Designing a minibinder against a DUF4240 domain-containing protein

The target is a DUF4240 domain-containing protein from Thermoactinomycetaceae: MLAEWLITEYEQNGHLAAEGEVYLPVSAIHEFVKDCVDLNIAIIGLDYVLKQDENFYIRLNSLDCSEILASFTDWNSLVEYCNHIVLSNIEGEQTSENMEYFIPIMIEEFNWRISHLL

The starting binder has the sequence: MSEESEERRKIIKAMAKELKEYQDQLQKIEEENPEDLEENPEVQEILEKILEAYIRMYVYWAKINGDGPEPAELLAKLSPDVLFQYYLLPPN

A model of the two together, with the target as the first chain:
């Protein structure tokens, strides 16, 4: 809910892919992560996208925290851990490759809590 | 990022901060007295405030996008009894 809305605030210079997935500009990635921290949203995955000659090439599974989510019993700890890893990953990718877009995978506390009951 | 976008994000962040305060209160009660949560009227009141905070943020988002999903549908899925079960059962 908040995650979907937050994406719409950043999509101005992004790209809407065929399946409705939004590619966000990497120039905004730090501001985006700060907003997630302020909104108590966990970023559990990132994929980076390279644009070449009007084609998009997705580097899948660049970051994926989904396997460790069940090990947390506290939402604040989960958010802090996942977003810390995200920031470390961003620094590594900025020094190694030129990517134009990113695709965040996010969860909110409500989604995390109901996921094990559904 | 536009000045209007910054203002919208600031407003939602204030609502999210209020929500987090209620979530923190619930967690504190859970830590202090985990055995009687079902019968604790303070827990019920906090769960209702958490639900109201989610609805407020969703309604605000719907207003600024001009696309208003029904708050009643959220209330049907997020009743205080349902939230009690979700908040007291940690993820597996």
């Amino acid at each position: 809910m908040l995650a979907e809305w937050l994406i719409t605030e950043y999509e101005q210079n992004g790209h809407l892919a065929a399946e409705g997935e939004v590619y966000l500009p990497v120039s905004a990635i730090h501001e985006f992560v700060k907003d997630c921290v302020d909104l108590n949203i966990a970023i559990i995955g990132l994929d980076y996208v390279l644009k070449q000659d009007e084609n998009f090439y997705i580097r899948l599974n660049s970051l994926d925290c989904s396997e460790i989510l069940a090990s947390f019993t506290d939402w604040n700890s989960l958010v802090e851990y996942c977003n810390h890893i995200v920031l470390s990953n961003i620094e590594g990718e900025q020094t190694s490759e030129n990517m134009e877009y990113f695709i965040p995978i996010m969860i909110e506390e409500f989604n995390w809590r109901i996921s094990h009951l559904l | 990022m536009s000045e209007e976008s910054e203002e919208r994000r600031k407003i939602i962040k204030a609502m999210a901060k209020e929500l987090k305060e209620y979530q923190d209160q619930l967690q504190k009660i859970e830590e202090e007295n985990p055995e009687d949560l079902e019968e604790n009227p303070e827990v019920q009141e906090i769960l209702e405030k958490i639900l109201e905070a989610y609805i407020r943020m969703y309604v605000y988002w719907a207003k600024i996008n001009g696309d208003g999903p029904e708050p009643a549908e959220l209330l049907a899925k997020l009743s205080p009894d349902v939230l009690f079960q979700y908040y007291l059962l940690p993820p597996n």

All structures and binding outcomes described here are computed predictions, and none has been measured.

1. The first trial makes two replacements in the starting binder, D24Q and Y58G. D24, in helix 1, hydrogen-bonds to target N76, and Y58, in helix 2, rests against target M1. The variant ranks far worse and has no reliable placement on the target, so the starting binder remains the working design. Glycine removes the ring and tends to destabilize helices, which may explain the result, though D24Q could contribute.

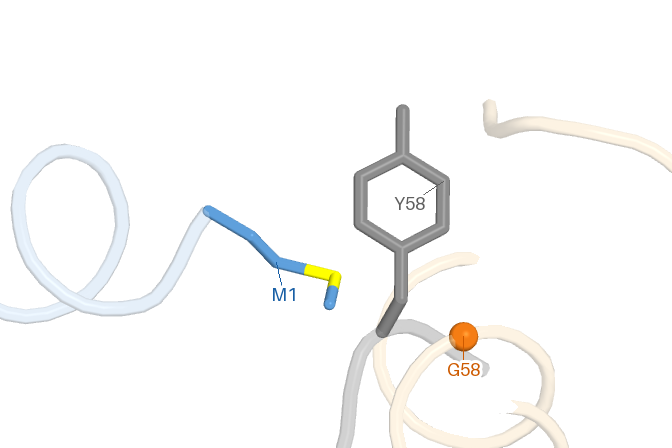
Binder Y58G near target M1, with the old side chain gray, the new one orange and target residues blue, as in all the close-ups. In every panel, a dashed line is a polar contact in that particular model; only those that persist from model to model count as bonds in the text.

2. R8Y alters a helix 1 arginine that forms a salt bridge with target E9, and Y86K alters a helix 4 tyrosine lying against target I114 and L117. The predicted loss is large, and the binding geometry becomes uncertain. Either replacement could be responsible, since one removes a charge pair and the other brings a charge to a nonpolar patch.

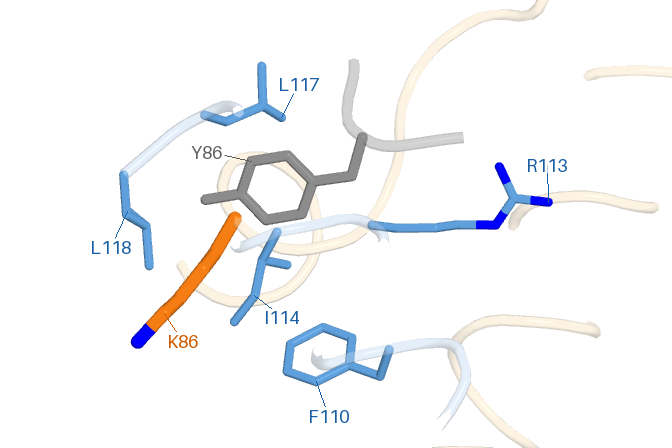
Binder Y86K, overlaid on the earlier design's pose, with target F110, R113, I114, L117 and L118.

3. Next come K20E and L78F. Binder K20 only grazes target N40 and N76, while L78, in a loop, contacts target F110. Computed binding goes down sharply, leaving no dependable model of the complex. Glutamate may be repelled by this acidic target, or the rigid phenylalanine ring may fit poorly beside F110.

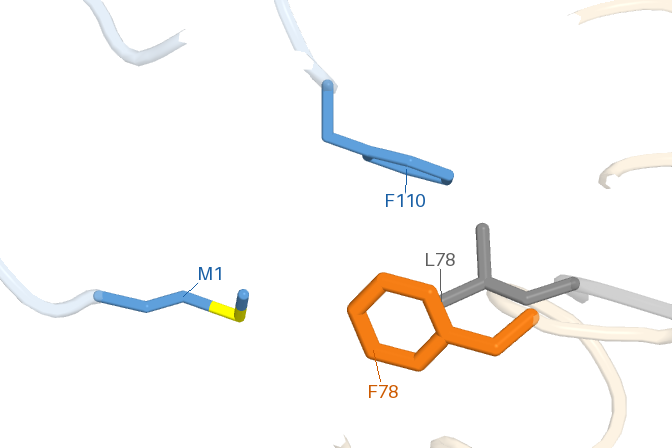
Binder L78F with target M1 and F110.

4. This trial combines R9G, D24N, Y86H and L89Y. Binder R9 lies against target W5, hydrogen-bonds to Y10 and forms salt bridges with E31 and D35. Binder D24 bonds to target N76, Y86 covers target I114 and L117, and L89 has no lasting contact. The combination ranks far worse and cannot be placed with confidence. Losing the well-connected arginine is a plausible cause, but the replacements cannot be judged separately.

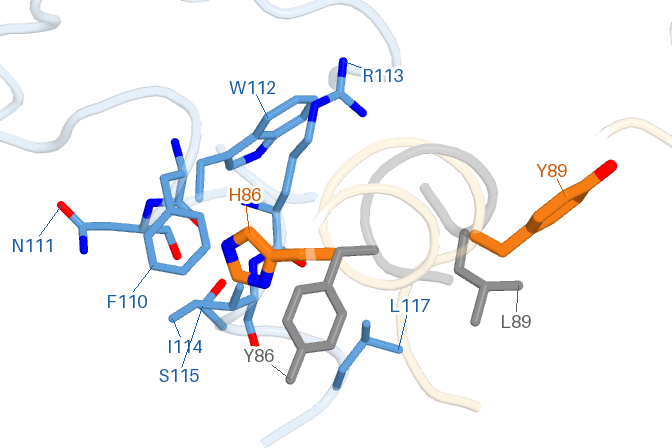
Binder Y86H and L89Y, overlaid on the earlier design's pose, with target F110 through S115 and L117.

5. Y54F and I64V each trim a side chain in helix 2, where Y54 meets target F110 and I64 meets target W5. The result is a predicted loss. F54 keeps its contact, but the shorter V64 hardly reaches W5. Elsewhere, binder Y86 trades target I114 for contacts with E109, and the hydrogen bonds from binder D24 and Q27 to target N76 and D74 disappear. Thinner coverage of W5 and the missing bonds may both matter.

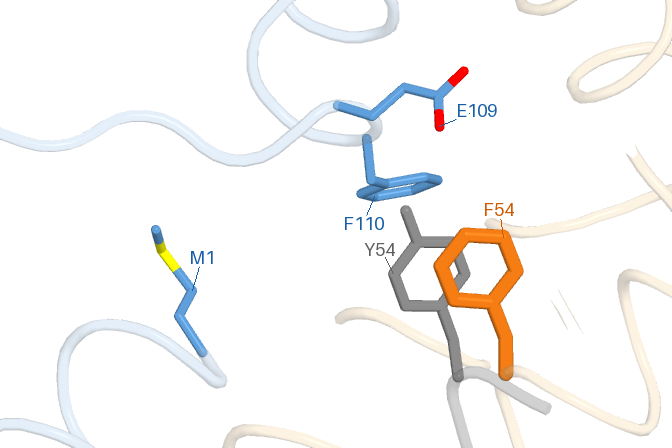
Binder Y54F with target M1, E109 and F110.

6. The replacements are Q23R and L89A. Q23, in helix 1, hydrogen-bonds to target E109, whereas the loop residue L89 has no regular partner. This variant ranks worse. Binder R23 forms a salt bridge with E109, and the backbone of A89 bonds to target R113. However, R23 also comes close to the positive charge of R113, and that repulsion may outweigh the new interactions.

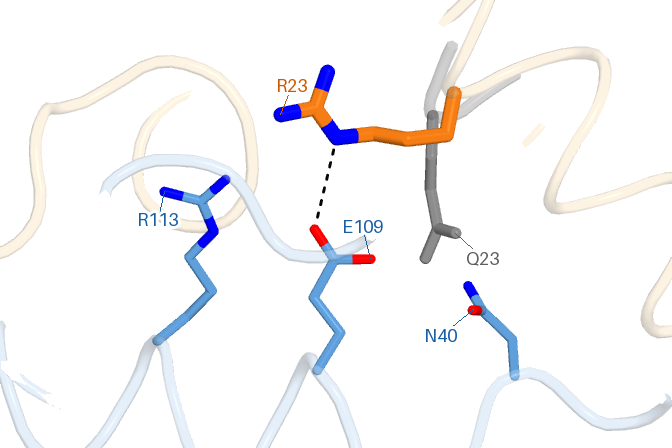
Binder Q23R with target N40, E109 and R113.

7. K13R is paired with N92F. Binder K13 lies along target D35, D38 and L39, forming salt bridges with both aspartates, while the terminal N92 brushes target A70 and H116. A large predicted loss follows, with no trustworthy bound arrangement. Arginine preserves the charge, but its broad, flat tip may not fit where lysine does. The terminal phenylalanine could also be at fault.

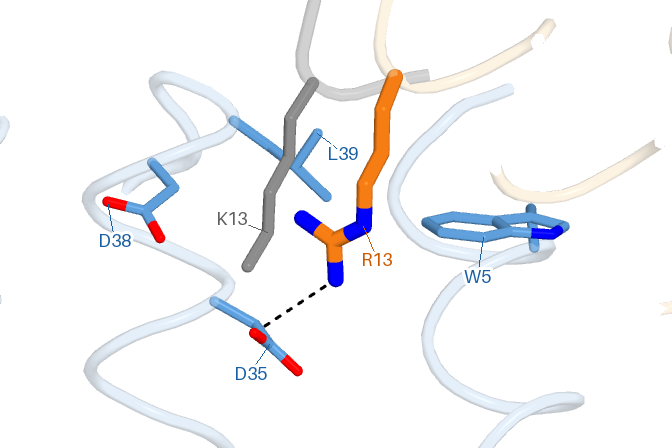
Binder K13R with target W5, D35, D38 and L39.

8. R8W, K20Y, L89Y and P91K are made together. Binder R8 pairs with target E9, K20 skims target N40 and N76, L89 has no settled contact, and P91 sits against target W112 and H116. Computed binding goes far down, and the binder's position is unresolved. Removing a salt bridge, adding bulky rings and loosening a proline-containing tail are all possible costs.

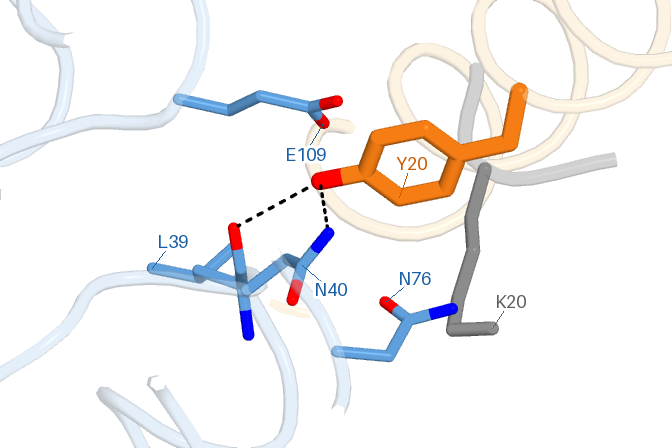
Binder K20Y with target L39, N40, N76 and E109.

9. This trial introduces R8F, I64V, L83H and Y87W. Binder R8 and I64 engage target E9 and W5, respectively. In helix 4, L83 lightly touches target F110, and Y87 lies against target E109 and R113, with a backbone hydrogen bond to the latter. The variant ranks far worse and yields no convincing complex. Every aromatic tried at binder position 8 has accompanied a large loss, suggesting that the E9 salt bridge matters, although other replacements were always present.

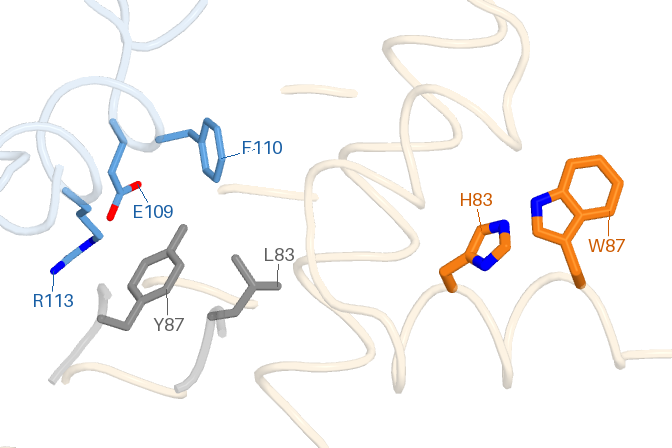
Binder Y87W and L83H, overlaid on the earlier design's pose, with target E109, F110 and R113.

10. I12L and W61L change neighboring helices of the binder. I12 contacts target L2, W5 and L39, and W61 contacts target W5. The pair gives a predicted gain and becomes the working design. Both leucines now touch target L2 and W5, although position 12 gives up L39, binder M57 loses target L2, and binder P91 loses target W112. Two leucines may fit this nonpolar surface more closely than isoleucine and a bulky tryptophan do.

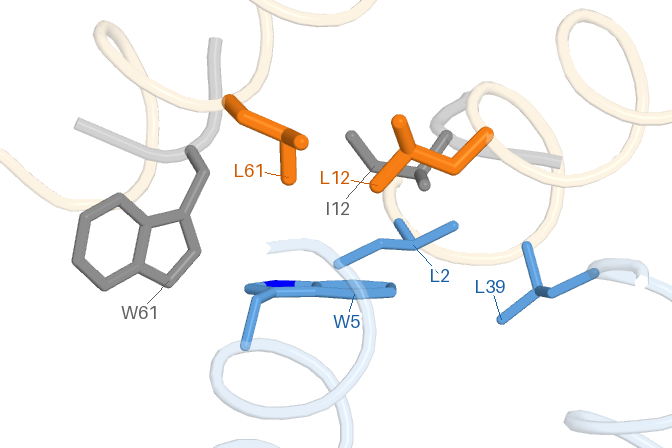
Binder I12L and W61L with target L2, W5 and L39.

11. K13R returns, now with Y86F. In the working design, K13 bridges target D35 and D38 and touches L39. Binder Y86 contacts target F110, R113 and L117, and its backbone bonds to R113. Computed binding goes down. F86 retains those contacts and adds target I114, but R13 holds only D38, and binder D24 loses its bond to target N76. The reduced contacts at position 13 are the likelier explanation.

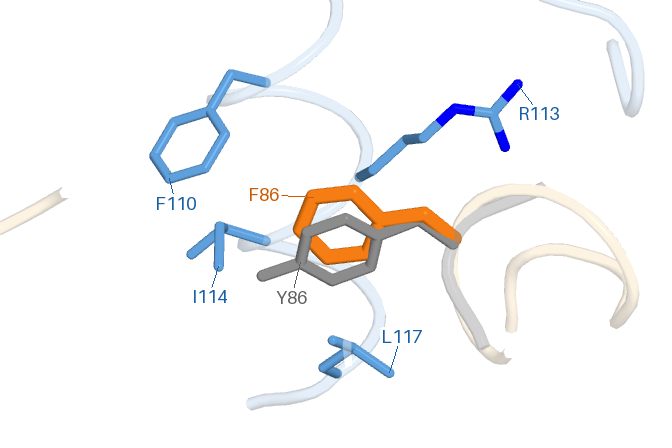
Binder Y86F with target F110, R113, I114 and L117.

12. L78M and Y86M place two methionines in the binder. L78 no longer touches the target consistently, while Y86 lies against target F110, R113 and L117. The variant ranks better, and both replacements are carried forward. M78 reaches target F110, M86 contacts target F110, R113 and I114, and binder P91 gains target T73. Flexible, nonpolar methionines may mold themselves around F110, though their separate contributions are unknown.

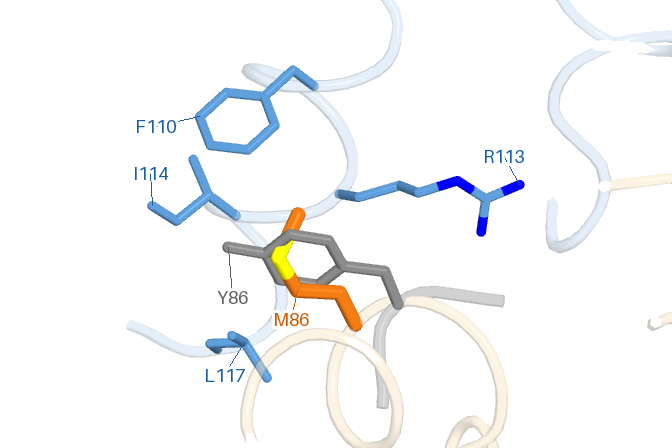
Binder Y86M with target F110, R113, I114 and L117.

13. R8K and K13L both fall in helix 1, where R8 pairs with target E9 and K13 with target D35 and D38. The outcome is a predicted loss. K8 loses its salt bridge and only grazes target W5, while L13 touches target D38 and L39 but cannot pair with a charge. Binder R9 also loses its links to target Y10 and E31, and binder D67 approaches the like-charged target E4. The cost probably comes from disrupting this charged network.

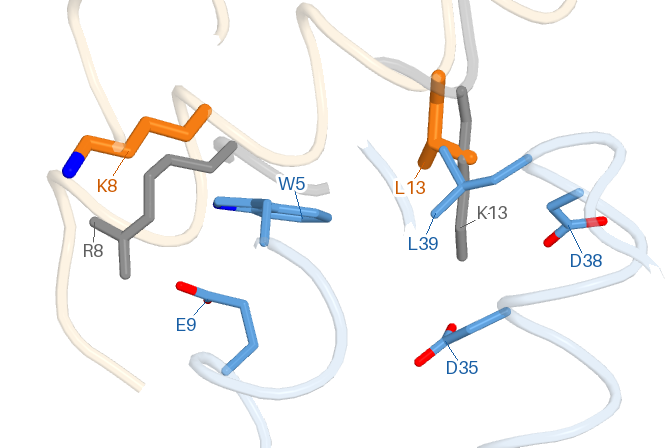
Binder K13L and R8K with target W5, E9, D35, D38 and L39.

14. A16V enlarges a helix 1 residue that touches target L39, and F84A shrinks a helix 4 residue with no persistent target contact. The ranking is essentially unchanged, and neither replacement is kept. V16 still touches L39 and A84 remains uninvolved, consistent with both positions tolerating these changes.

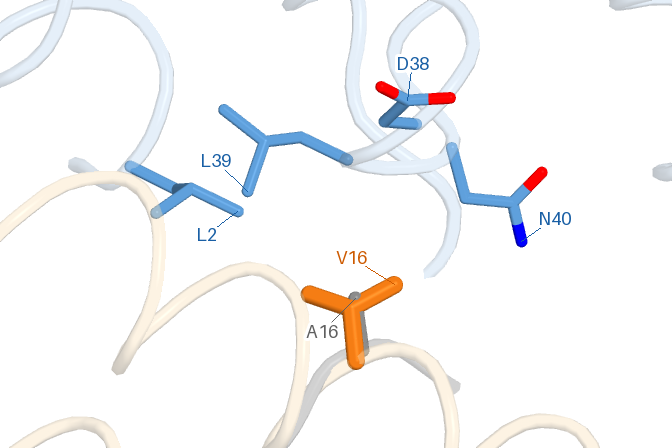
Binder A16V with target L2, D38, L39 and N40.

15. The next pair is Q27K and K77L. Binder Q27 is now only in marginal contact with target D74, and K77, in helix 3, has no stable contact. Computed binding stays about level, so the working design stands. K27 forms a salt bridge with D74, binder K20 settles against target N76, and L77 gains no partner. A salt bridge at the rim may only just repay the cost of displacing water from its charges.

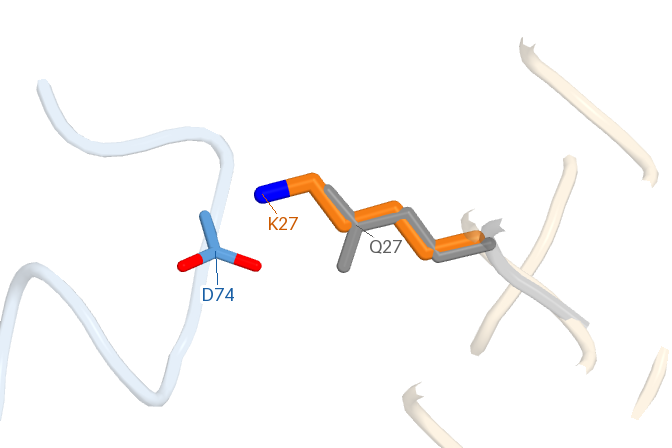
Binder Q27K with target D74.

16. E6K, A16V, L74N and Q85R are introduced together. Binder E6 and L74 make no sustained contact, A16 touches target L39, and Q85 touches target L117. Computed binding goes up, and all four enter the working design. The replaced positions keep the same partners, while binder R9 lies closer against target D35, L61 gains target M1, and the binder's own M1 loses target E9. These contacts do not clearly explain the gain. Added positive charge may suit the acidic target, and trial 14 gives no reason to credit valine alone.

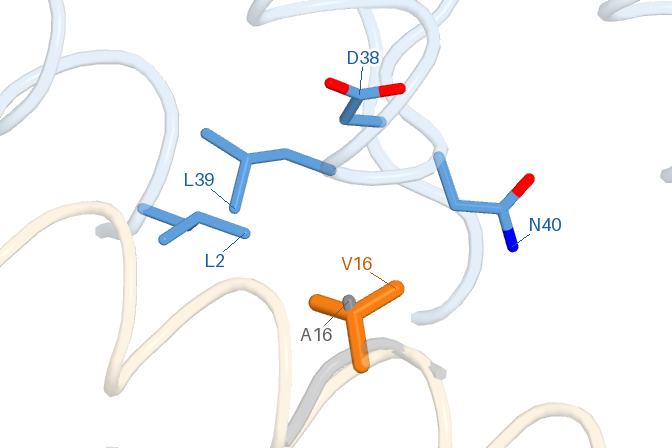
Binder A16V with target L2, D38, L39 and N40.

17. V16I and M78E alter the binder residues touching target L39 and F110, respectively. This variant ranks worse and is set aside. I16 adds target L2, and binder R9 and N65 gain contacts with target Y10 and W5. However, E78 leaves F110, and binder K13 lies less closely against target D35. Putting a charge in place of a nonpolar contact with F110 is the likely cost, although isoleucine may share the blame.

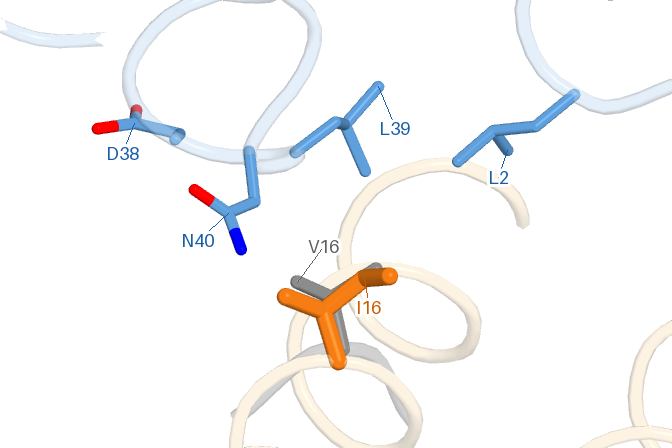
Binder V16I with target L2, D38, L39 and N40.

The best design is that of trial 16, which carries E6K, I12L, A16V, W61L, L74N, L78M, Q85R and Y86M. It ranks far better than the starting binder, and its interface is predicted with confidence.

Its sequence is: MSEESKERRKILKAMVKELKEYQDQLQKIEEENPEDLEENPEVQEILEKILEAYIRMYVYLAKINGDGPEPAENLAKMSPDVLFRMYLLPPN

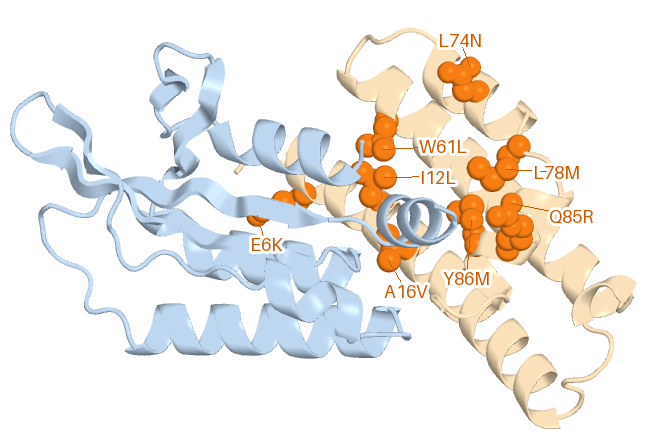
The final complex, with the target pale blue, the binder pale orange and side chains that differ from the start shown as orange spheres.

The predictions favor a binder that covers two nonpolar patches on this target. The first, formed by target M1, L2, W5 and L39, suits leucines at binder positions 12 and 61, supported by V16, Y58 and I64. The second, around target F110, I114 and L117, suits flexible methionines at binder positions 78 and 86, with Y54 and L75 also against F110 and Y87 against target R113.

Beside the first patch, the predictions favor specific positive side chains in helix 1: R8 for target E9, R9 for target E31 and D35, and K13 for target D35 and D38. Neutral Q23 appears to suit target E109, where R113 is close by.

Because replacements were always made in groups, the cautions are inferences. The predictions argue against swapping lysine and arginine at binder positions 8 and 13, removing their charges, putting glycine at 9 or 58, shortening I64, and placing charged side chains at 78 or 86. An extra salt bridge, whether to target D74 or E109, does not ensure a predicted gain.